# Substitutions in a nanobody against a Desulfuribacillus C_GCAxxG_C_C family protein

The target is a C_GCAxxG_C_C family protein from Desulfuribacillus, or possibly one domain of it.

Target sequence: METVTTAEVAKDKAMEAFKQKSNCCESMIRTSIELLELPIPPEVVNMGRFFQKGVAGSGCVCGALAGGMMILGYVLHDHPRGLEAAKKFEQGFREQNSSTCCRVIHKKQGMLNKITGSGCCSLTGNSAELLFSIIEEYKGE

Starting nanobody, numbered sequentially along the chain: QVQLQESGGGLVQAGGSLRLSCAVSGIRAGFANMYWYRQAPGKQRELVAIIYFVDITEYADSAKGRFTISRDNTKNTVYLQMDNLKPEDTAVYYCNARYLGKEYWGQGTQVTVSS

The two are predicted to dock like this:
């Protein structure tokens, strides 16, 4: 039986939102609201506005991580293992990107870009994929 | 392939109770927004109850206080508990799922409430 995984759809949608000028935090929030049809106003995406290139542009913490964490808080706030899910997201993000700070990640990706061509759009997509895989794991309990 | 199969309908006297079930396959009901609708003879289909992905519930005014929507993720099944039934509740009841921007419908189950 072929089923479309939520994580695969979330990856593509988050990358599309990023290409359409959402920052990575906004992209994570927008993707979640739209795919899960959350009963919250679409203006909530604006909460991600000042996480471009970290908190207030400070270079840390990455907006994709921050946005995903806010979604986890909304989705899993009453889950008895919600903090475990949050730690799994942070740890998985760090494993994928070597750091939680945009400045560090961008610097490493910039060097790697000359070799491989990776970028922030890909980071945002991978972060959404990770986020939704964790949500699916913990909401399915 | 996504399928929704309703069951639990039937004939019941006014004041009685029924529990409808919606067995879901092909998607995880706990990862979808799930809906019950009903359509009475000669009337338009109307929303009865919602359980959102985040387990927030909403009810039509006609159902509040009498109907309860719930979900059992281990059985991938959504329920509608209907108490204190009235003849006005007679309708075909439909399960509906919205999942990743797509909408799925069941075939419906008949509920008939006699006076």
């Amino acid at each position: 039986m072929e089923t479309v995984t939520t994580a695969e759809v979330a990856k593509d949608k988050a990358m599309e939102a990023f290409k359409q000028k959402s920052n990575c935090c906004e992209s994570m929030i927008r993707t979640s609201i739209e795919l899960l049809e959350l009963p919250i106003p679409p203006e909530v995406v604006n909460m991600g506005r000042f996480f471009q290139k970290g908190v207030a542009g400070s270079g840390c913490v990455c907006g994709a991580l921050a946005g995903g964490m806010m979604i986890l808080g909304y989705v899993l706030h009453d889950h008895p293992r919600g903090l475990e899910a949050a730690k799994k997201f942070e740890q998985g993000f760090r494993e994928q990107n070597s750091s939680t700070c945009c400045r560090v990640i961008h610097k490493k990706q910039g060097m790697l870009n000359k070799i491989t061509g990776s970028g922030c759009c890909s980071l945002t997509g991978n972060s959404a994929e990770l986020l939704f895989s964790i949500i699916e794991e913990y909401k399915g309990e | 392939q996504v399928q929704l199969q309703e069951s639990g309908g039937g004939l019941v006297q006014a004041g009685g109770s029924l529990r409808l079930s919606c067995a879901v396959s092909g998607i995880r009901a706990g990862f979808a927004n799930m809906y019950w609708y009903r359509q009475a003879p000669g009337k338009q289909r109307e929303l009865v109850a919602i359980i959102y992905f985040v387990d927030i519930t909403e009810y039509a005014d006609s159902a509040k206080g009498r109907f309860t929507i719930s979900r059992d993720n281990t059985k991938n099944t959504v329920y509608l508990q209907m108490d204190n039934l009235k003849p006005e509740d007679t309708a075909v009841y439909y399960c509906n799922a919205r999942y990743l921007g797509k909408e799925y419908w069941g075939q419906g189950t008949q509920v008939t409430v006699s006076s």

All structures and binding changes described here are computed predictions, not laboratory measurements.

## Tyr99→His

Tyr99, in the binder's CDR3 loop, forms a hydrogen bond with the target's Thr6. With histidine in its place, the starting design is predicted to be outperformed as a binder, and His99 is carried forward.

The smaller ring only grazes Thr6. The hydrogen bond appears dispensable, although the contacts do not explain the gain.

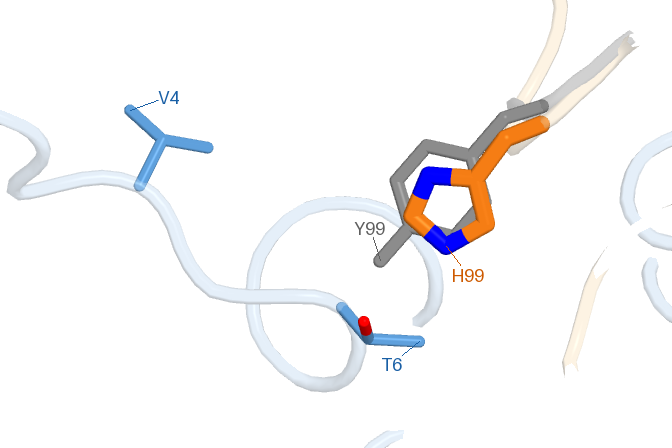
Tyr99→His beside target Val4 and Thr6, with the old side chain in gray, the new one in orange and target residues in blue. Each close-up shows one of several predicted models, with close polar atoms joined by dashes; the description keeps to bonds found in a majority of the models.

## Val54→Leu

Binder Val54, in CDR2, rests against the target's Pro39, Tyr74 and Val75. Leucine here seems to hurt predicted binding, so valine stays.

The variant has no reliable modelled pose from which to read contacts. One possibility is that this nonpolar patch suits a short, branched side chain better than a longer one.

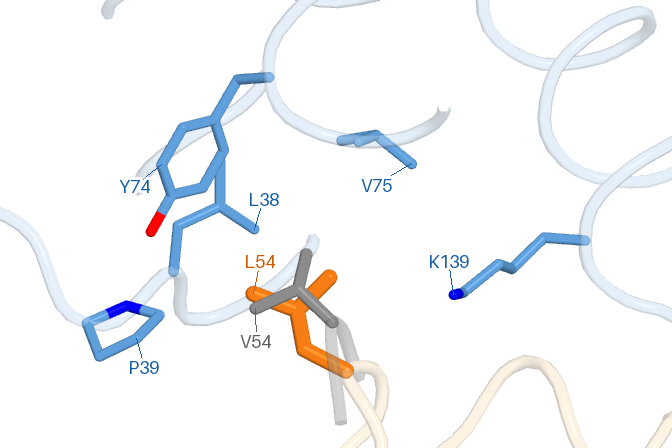
Val54→Leu with target Leu38, Pro39, Tyr74, Val75 and Lys139.

## Phe31→Met

Phe31, in the binder's CDR1, lies against target Thr6, Leu36, Ile135 and Glu136. With methionine, predicted binding remains about level with the best design so far, which keeps its phenylalanine.

Met31 holds on to Ile135 and Glu136 but gives up Thr6 and Leu36. A flexible nonpolar chain can apparently stand in for the aromatic ring.

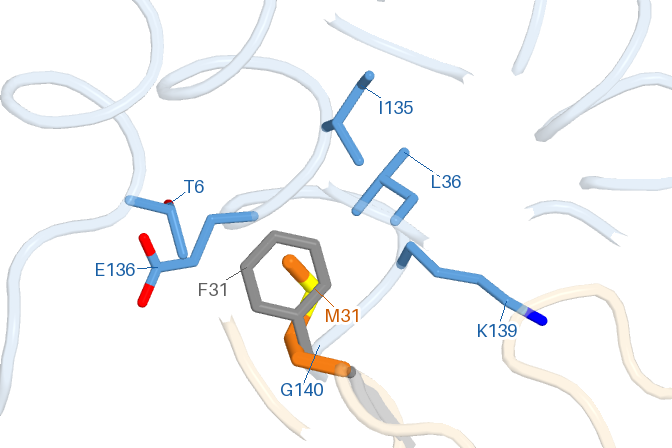
Phe31→Met with target Thr6, Leu36, Ile135, Glu136, Lys139 and Gly140.

## Phe31→Leu + Tyr35→Phe + Tyr52→Arg

Alongside Phe31, with its contacts around target Ile135, this variant changes Tyr35 in CDR1, which brushes target Glu37, and Tyr52 in CDR2, which leans on target Pro39. It is predicted to bind much like the best design so far and is not adopted.

Leu31 shifts toward target Glu136, Lys139 and Gly140, Phe35 makes no lasting contact, and Arg52 still meets Pro39. Binder Asn33 loses its hydrogen bond to the Glu37 backbone, and binder Arg71 comes near the similarly charged Lys139. The substitutions may each be tolerated, or their effects may cancel.

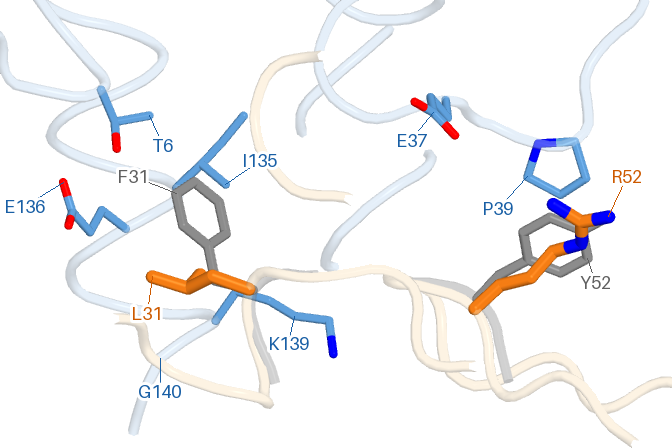
Phe31→Leu and Tyr52→Arg with target Thr6, Glu37, Pro39, Ile135, Glu136, Lys139 and Gly140.

## Arg98→Tyr

Arg98, in CDR3, lies along the target's Glu37 and forms a salt bridge with it. Introduced into the best design so far, tyrosine greatly loosens predicted binding, and arginine is retained.

No dependable pose emerges. Tyrosine cannot supply a positive charge for the glutamate, so the result suggests that this ion pair anchors the interface.

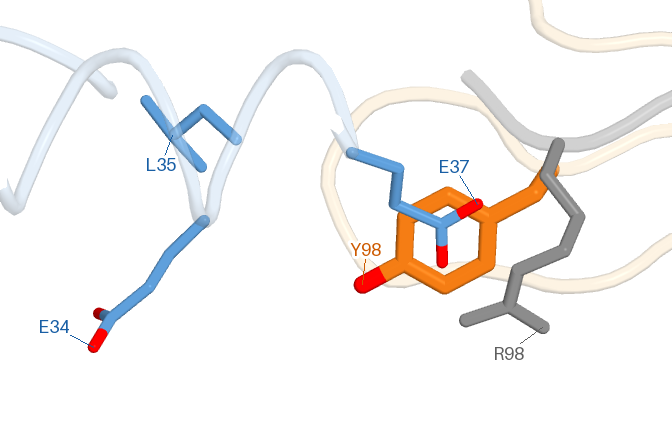
Arg98→Tyr with target Glu34, Leu35 and Glu37.

## Gly101→Leu

Gly101, in CDR3, has no side chain and only skims target Leu35 and Glu37. Computed affinity with leucine turns out higher, and Leu101 joins His99 in the best design so far.

The new side chain settles against both target residues. It probably covers nonpolar surface that glycine leaves exposed, particularly on Leu35.

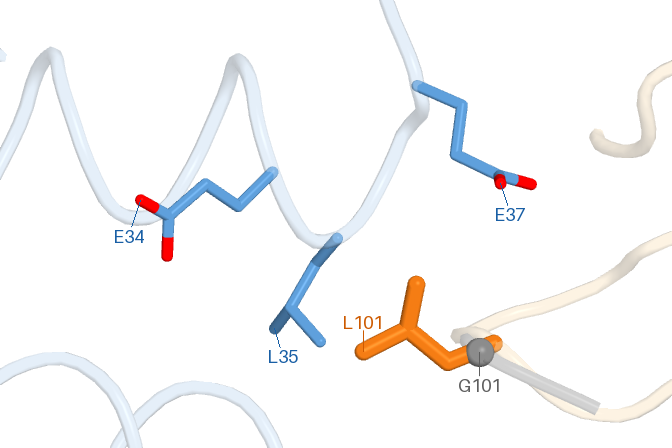
Gly101→Leu with target Glu34, Leu35 and Glu37.

## Val54→Leu with Leu101 present

In this background, binder Val54 contacts target Pro39 and Tyr74. If leucine replaces it, the best design so far is predicted to remain the better binder, so Val54 is kept.

Leu54 reaches target Val75 as well, but its neighbors rearrange. Binder Tyr52 leaves Pro39, and Asn33 trades its hydrogen bonds to the backbone of target Leu36 and Glu37 for one to the Glu37 side chain. Binder Asn73 and Leu100 gain contacts with target Lys139 and Val9, respectively. The extra bulk may displace the binder at a cost these additions do not repay.

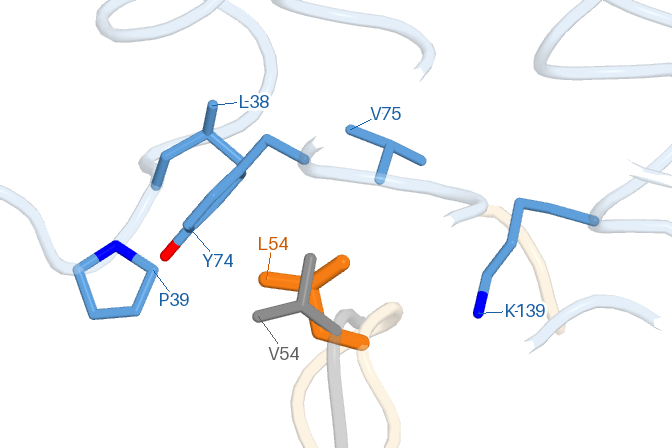
Val54→Leu in the Leu101 background, with target Leu38, Pro39, Tyr74, Val75 and Lys139.

## Phe53→Glu

The ring of Phe53, in CDR2, touches target Leu36, Leu38, Val75 and Lys139, while its backbone hydrogen-bonds to Lys139. Glutamate appears to weaken modelled binding and is set aside.

Glu53 keeps the backbone bond and forms a salt bridge with Lys139, but binder Asp55 loses its own bridge to that lysine. The nonpolar contacts with Leu36, Leu38 and Val75 also disappear. The likely penalty is a charge placed beside a hydrophobic patch, with one ion pair merely exchanged for another.

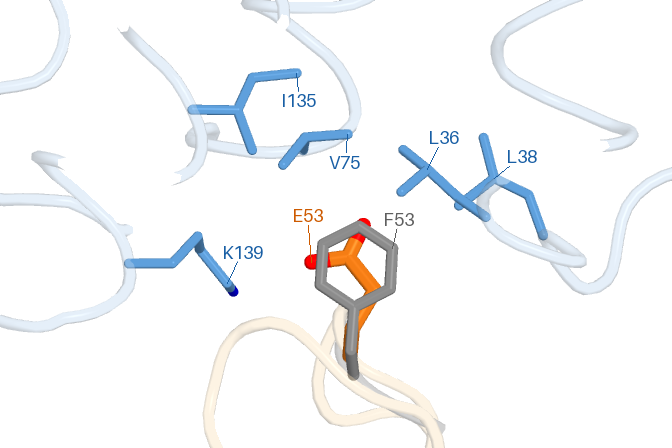
Phe53→Glu with target Leu36, Leu38, Val75, Ile135 and Lys139.

## Phe53→Val

Valine now replaces the same ring, which spans target Leu36, Leu38, Val75 and Lys139. Relative to the best design so far, predicted binding improves, and Val53 is adopted.

Only the backbone hydrogen bond to Lys139 remains at this position, while binder Phe31 and Arg71 draw closer to that lysine. Since valine also gives up the ring's contacts, their loss alone cannot account for the glutamate result. A small, uncharged side chain may let the surrounding loops sit more comfortably.

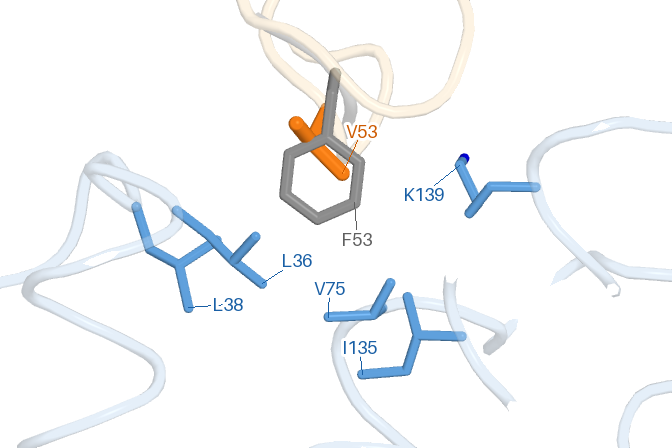
Phe53→Val with target Leu36, Leu38, Val75, Ile135 and Lys139.

## Phe31→Arg

Binder Phe31 now touches target Thr6, Leu36, Ile135, Glu136 and Lys139. The arginine variant is predicted to be a far weaker binder than the best design so far and is discarded.

Arg31 forms a salt bridge with Glu136, hydrogen-bonds to its backbone and lies against target Lys139 and Gly140, leaving Thr6, Leu36 and Ile135. Leucine makes a similar shift without a large penalty, albeit alongside other substitutions. The charge is therefore the likelier problem, being costly to strip of water and close to the positive Lys139.

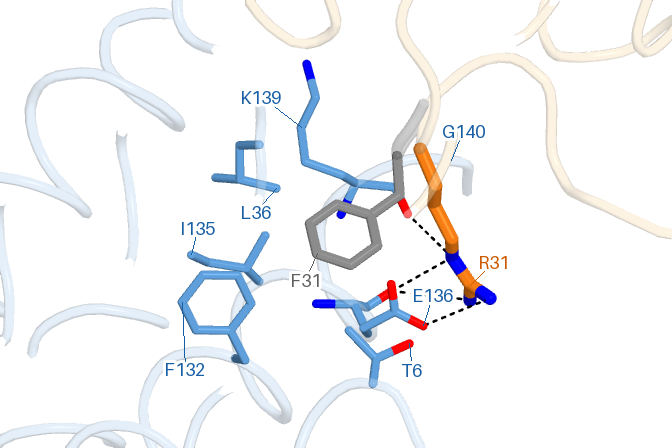
Phe31→Arg with target Thr6, Leu36, Phe132, Ile135, Glu136, Lys139 and Gly140.

## Ile56→Val

Ile56, in CDR2, makes only glancing contact with target Pro39 and Tyr74. Shortening it to valine roughly preserves predicted binding, and the best design so far keeps isoleucine.

Val56 has no persistent contact with the target. This position probably lies at the rim, where a methyl group matters little.

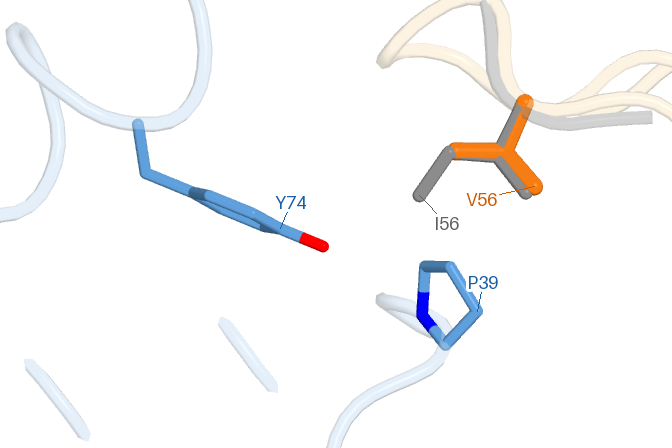
Ile56→Val with target Pro39 and Tyr74.

## Phe31→Met with Val53 and Leu101 present

Methionine again replaces binder Phe31, whose contacts run from target Thr6 and Leu36 to Ile135, Glu136 and Lys139. Expected affinity comes out higher, and Met31 is carried forward.

Met31 lies along Ile135, Glu136 and Lys139. In the binder's framework, Asn73 now reaches Lys139 and Thr74 reaches target Glu141. The flexible chain may allow a closer approach to the target's C-terminal end. The same substitution is neutral before Val53 and Leu101 are present, so its value seems to depend on its surroundings.

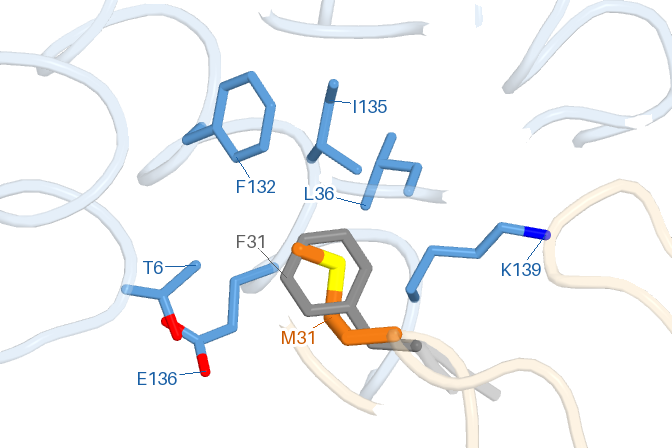
Phe31→Met in the Val53 and Leu101 background, with target Thr6, Leu36, Phe132, Ile135, Glu136 and Lys139.

## Arg28→Thr + Asn33→Val + Leu100→Met

In CDR1, Arg28 rests on target Glu136 and Gly140, and Asn33 hydrogen-bonds to the backbone of target Leu36 and Glu37. In CDR3, Leu100 touches target Thr6 and Val9. With these substitutions, the best design so far is predicted to be surpassed, and all three are kept.

Thr28 hydrogen-bonds to Glu136, whereas Val33 only brushes Leu36 and Glu37. Met100 extends its reach to target Leu35 and Phe132, and binder Met31 also meets Phe132. The salt bridge from binder Asp55 to Lys139 is lost, as is the contact of Leu101 with Glu37. Broader nonpolar contact may outweigh the lost polar bonds, but no single substitution can be credited.

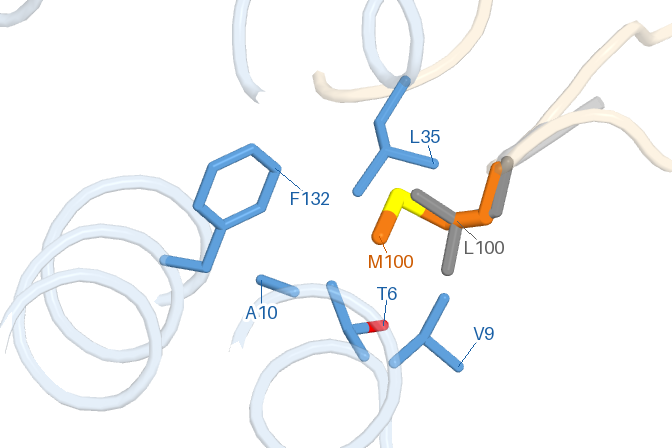
Leu100→Met with target Thr6, Val9, Ala10, Leu35 and Phe132.

## Asp55→Ser + Arg98→His + Leu101→Met

Asp55, in CDR2, now just grazes target Lys139, while Arg98 pairs with target Glu37 and Leu101 sits on target Leu35. Together the substitutions appear to reduce predicted binding, and none is retained.

Ser55 stays marginal, Met101 still meets Leu35, and binder Met31 and Val53 gain contact with target Leu36. His98, probably uncharged, offers Glu37 a hydrogen bond in place of the salt bridge. That exchange is a plausible cause and agrees with the tyrosine result, though this variant does not isolate it.

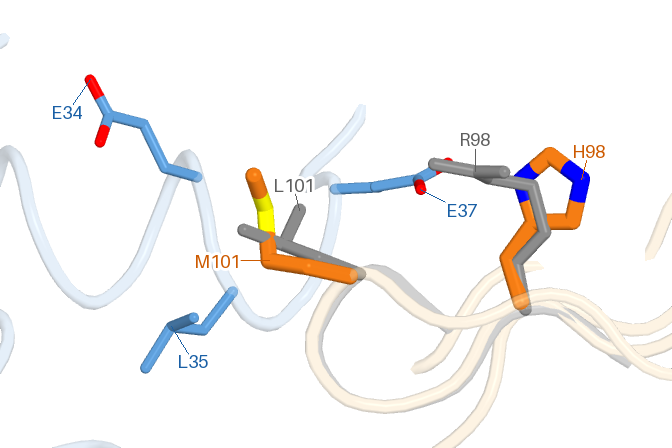
Arg98→His and Leu101→Met with target Glu34, Leu35 and Glu37.

## Leu101→Phe

Binder Leu101 makes its contact with the target's Leu35. With phenylalanine, predicted binding deteriorates sharply relative to the best design so far, so leucine stays.

Phe101 touches Leu35 and also target Lys13 and Glu34. The wider contact does not itself explain the loss, but the rigid ring may be too bulky here or may crowd those charged residues.

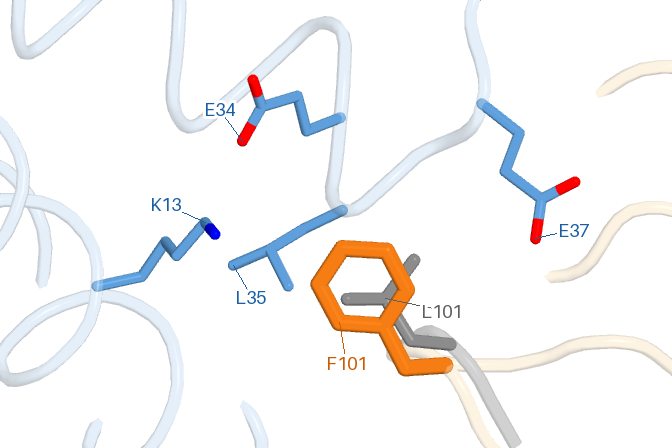
Leu101→Phe with target Lys13, Glu34, Leu35 and Glu37.

## The resulting design

The best design overall carries Arg28→Thr + Phe31→Met + Asn33→Val + Phe53→Val + Tyr99→His + Leu100→Met + Gly101→Leu. It is predicted to bind far better than the starting nanobody, and its interface is modelled with confidence.

Final sequence: QVQLQESGGGLVQAGGSLRLSCAVSGITAGMAVMYWYRQAPGKQRELVAIIYVVDITEYADSAKGRFTISRDNTKNTVYLQMDNLKPEDTAVYYCNARHMLKEYWGQGTQVTVSS

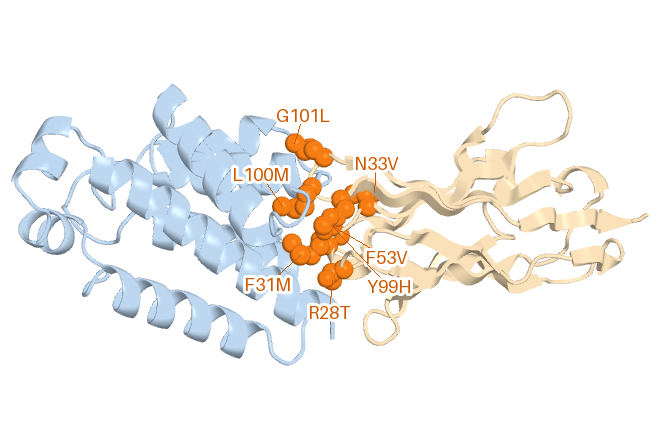
The whole final complex, with the target in pale blue, the binder in pale orange and side chains that differ from the start as orange spheres.

## What the predictions favor

The predictions favor a charged anchor supported by nonpolar side chains of moderate size. The anchor is binder Arg98, paired with target Glu37. Beside it, Leu101 covers target Leu35, and Met100 spans the helical surface formed by target Thr6, Val9, Leu35 and Phe132. Binder position 31 suits an uncharged, nonpolar residue, with methionine preferred in the later designs against target Phe132, Ile135 and Glu136.

In CDR2, valine is favored both at position 53, whose backbone bonds to target Lys139, and at position 54, against target Pro39, Tyr74 and Val75. Binder Tyr52 adds contact with Pro39, while Thr28, Asn73 and Thr74 engage target Glu136, Lys139 and Glu141, respectively.

The predictions argue against removing the charge at binder position 98, enlarging Val54 to leucine or placing phenylalanine at 101. They also disfavor arginine at 31 and glutamate at 53, where modelled binding falls even though a new salt bridge forms.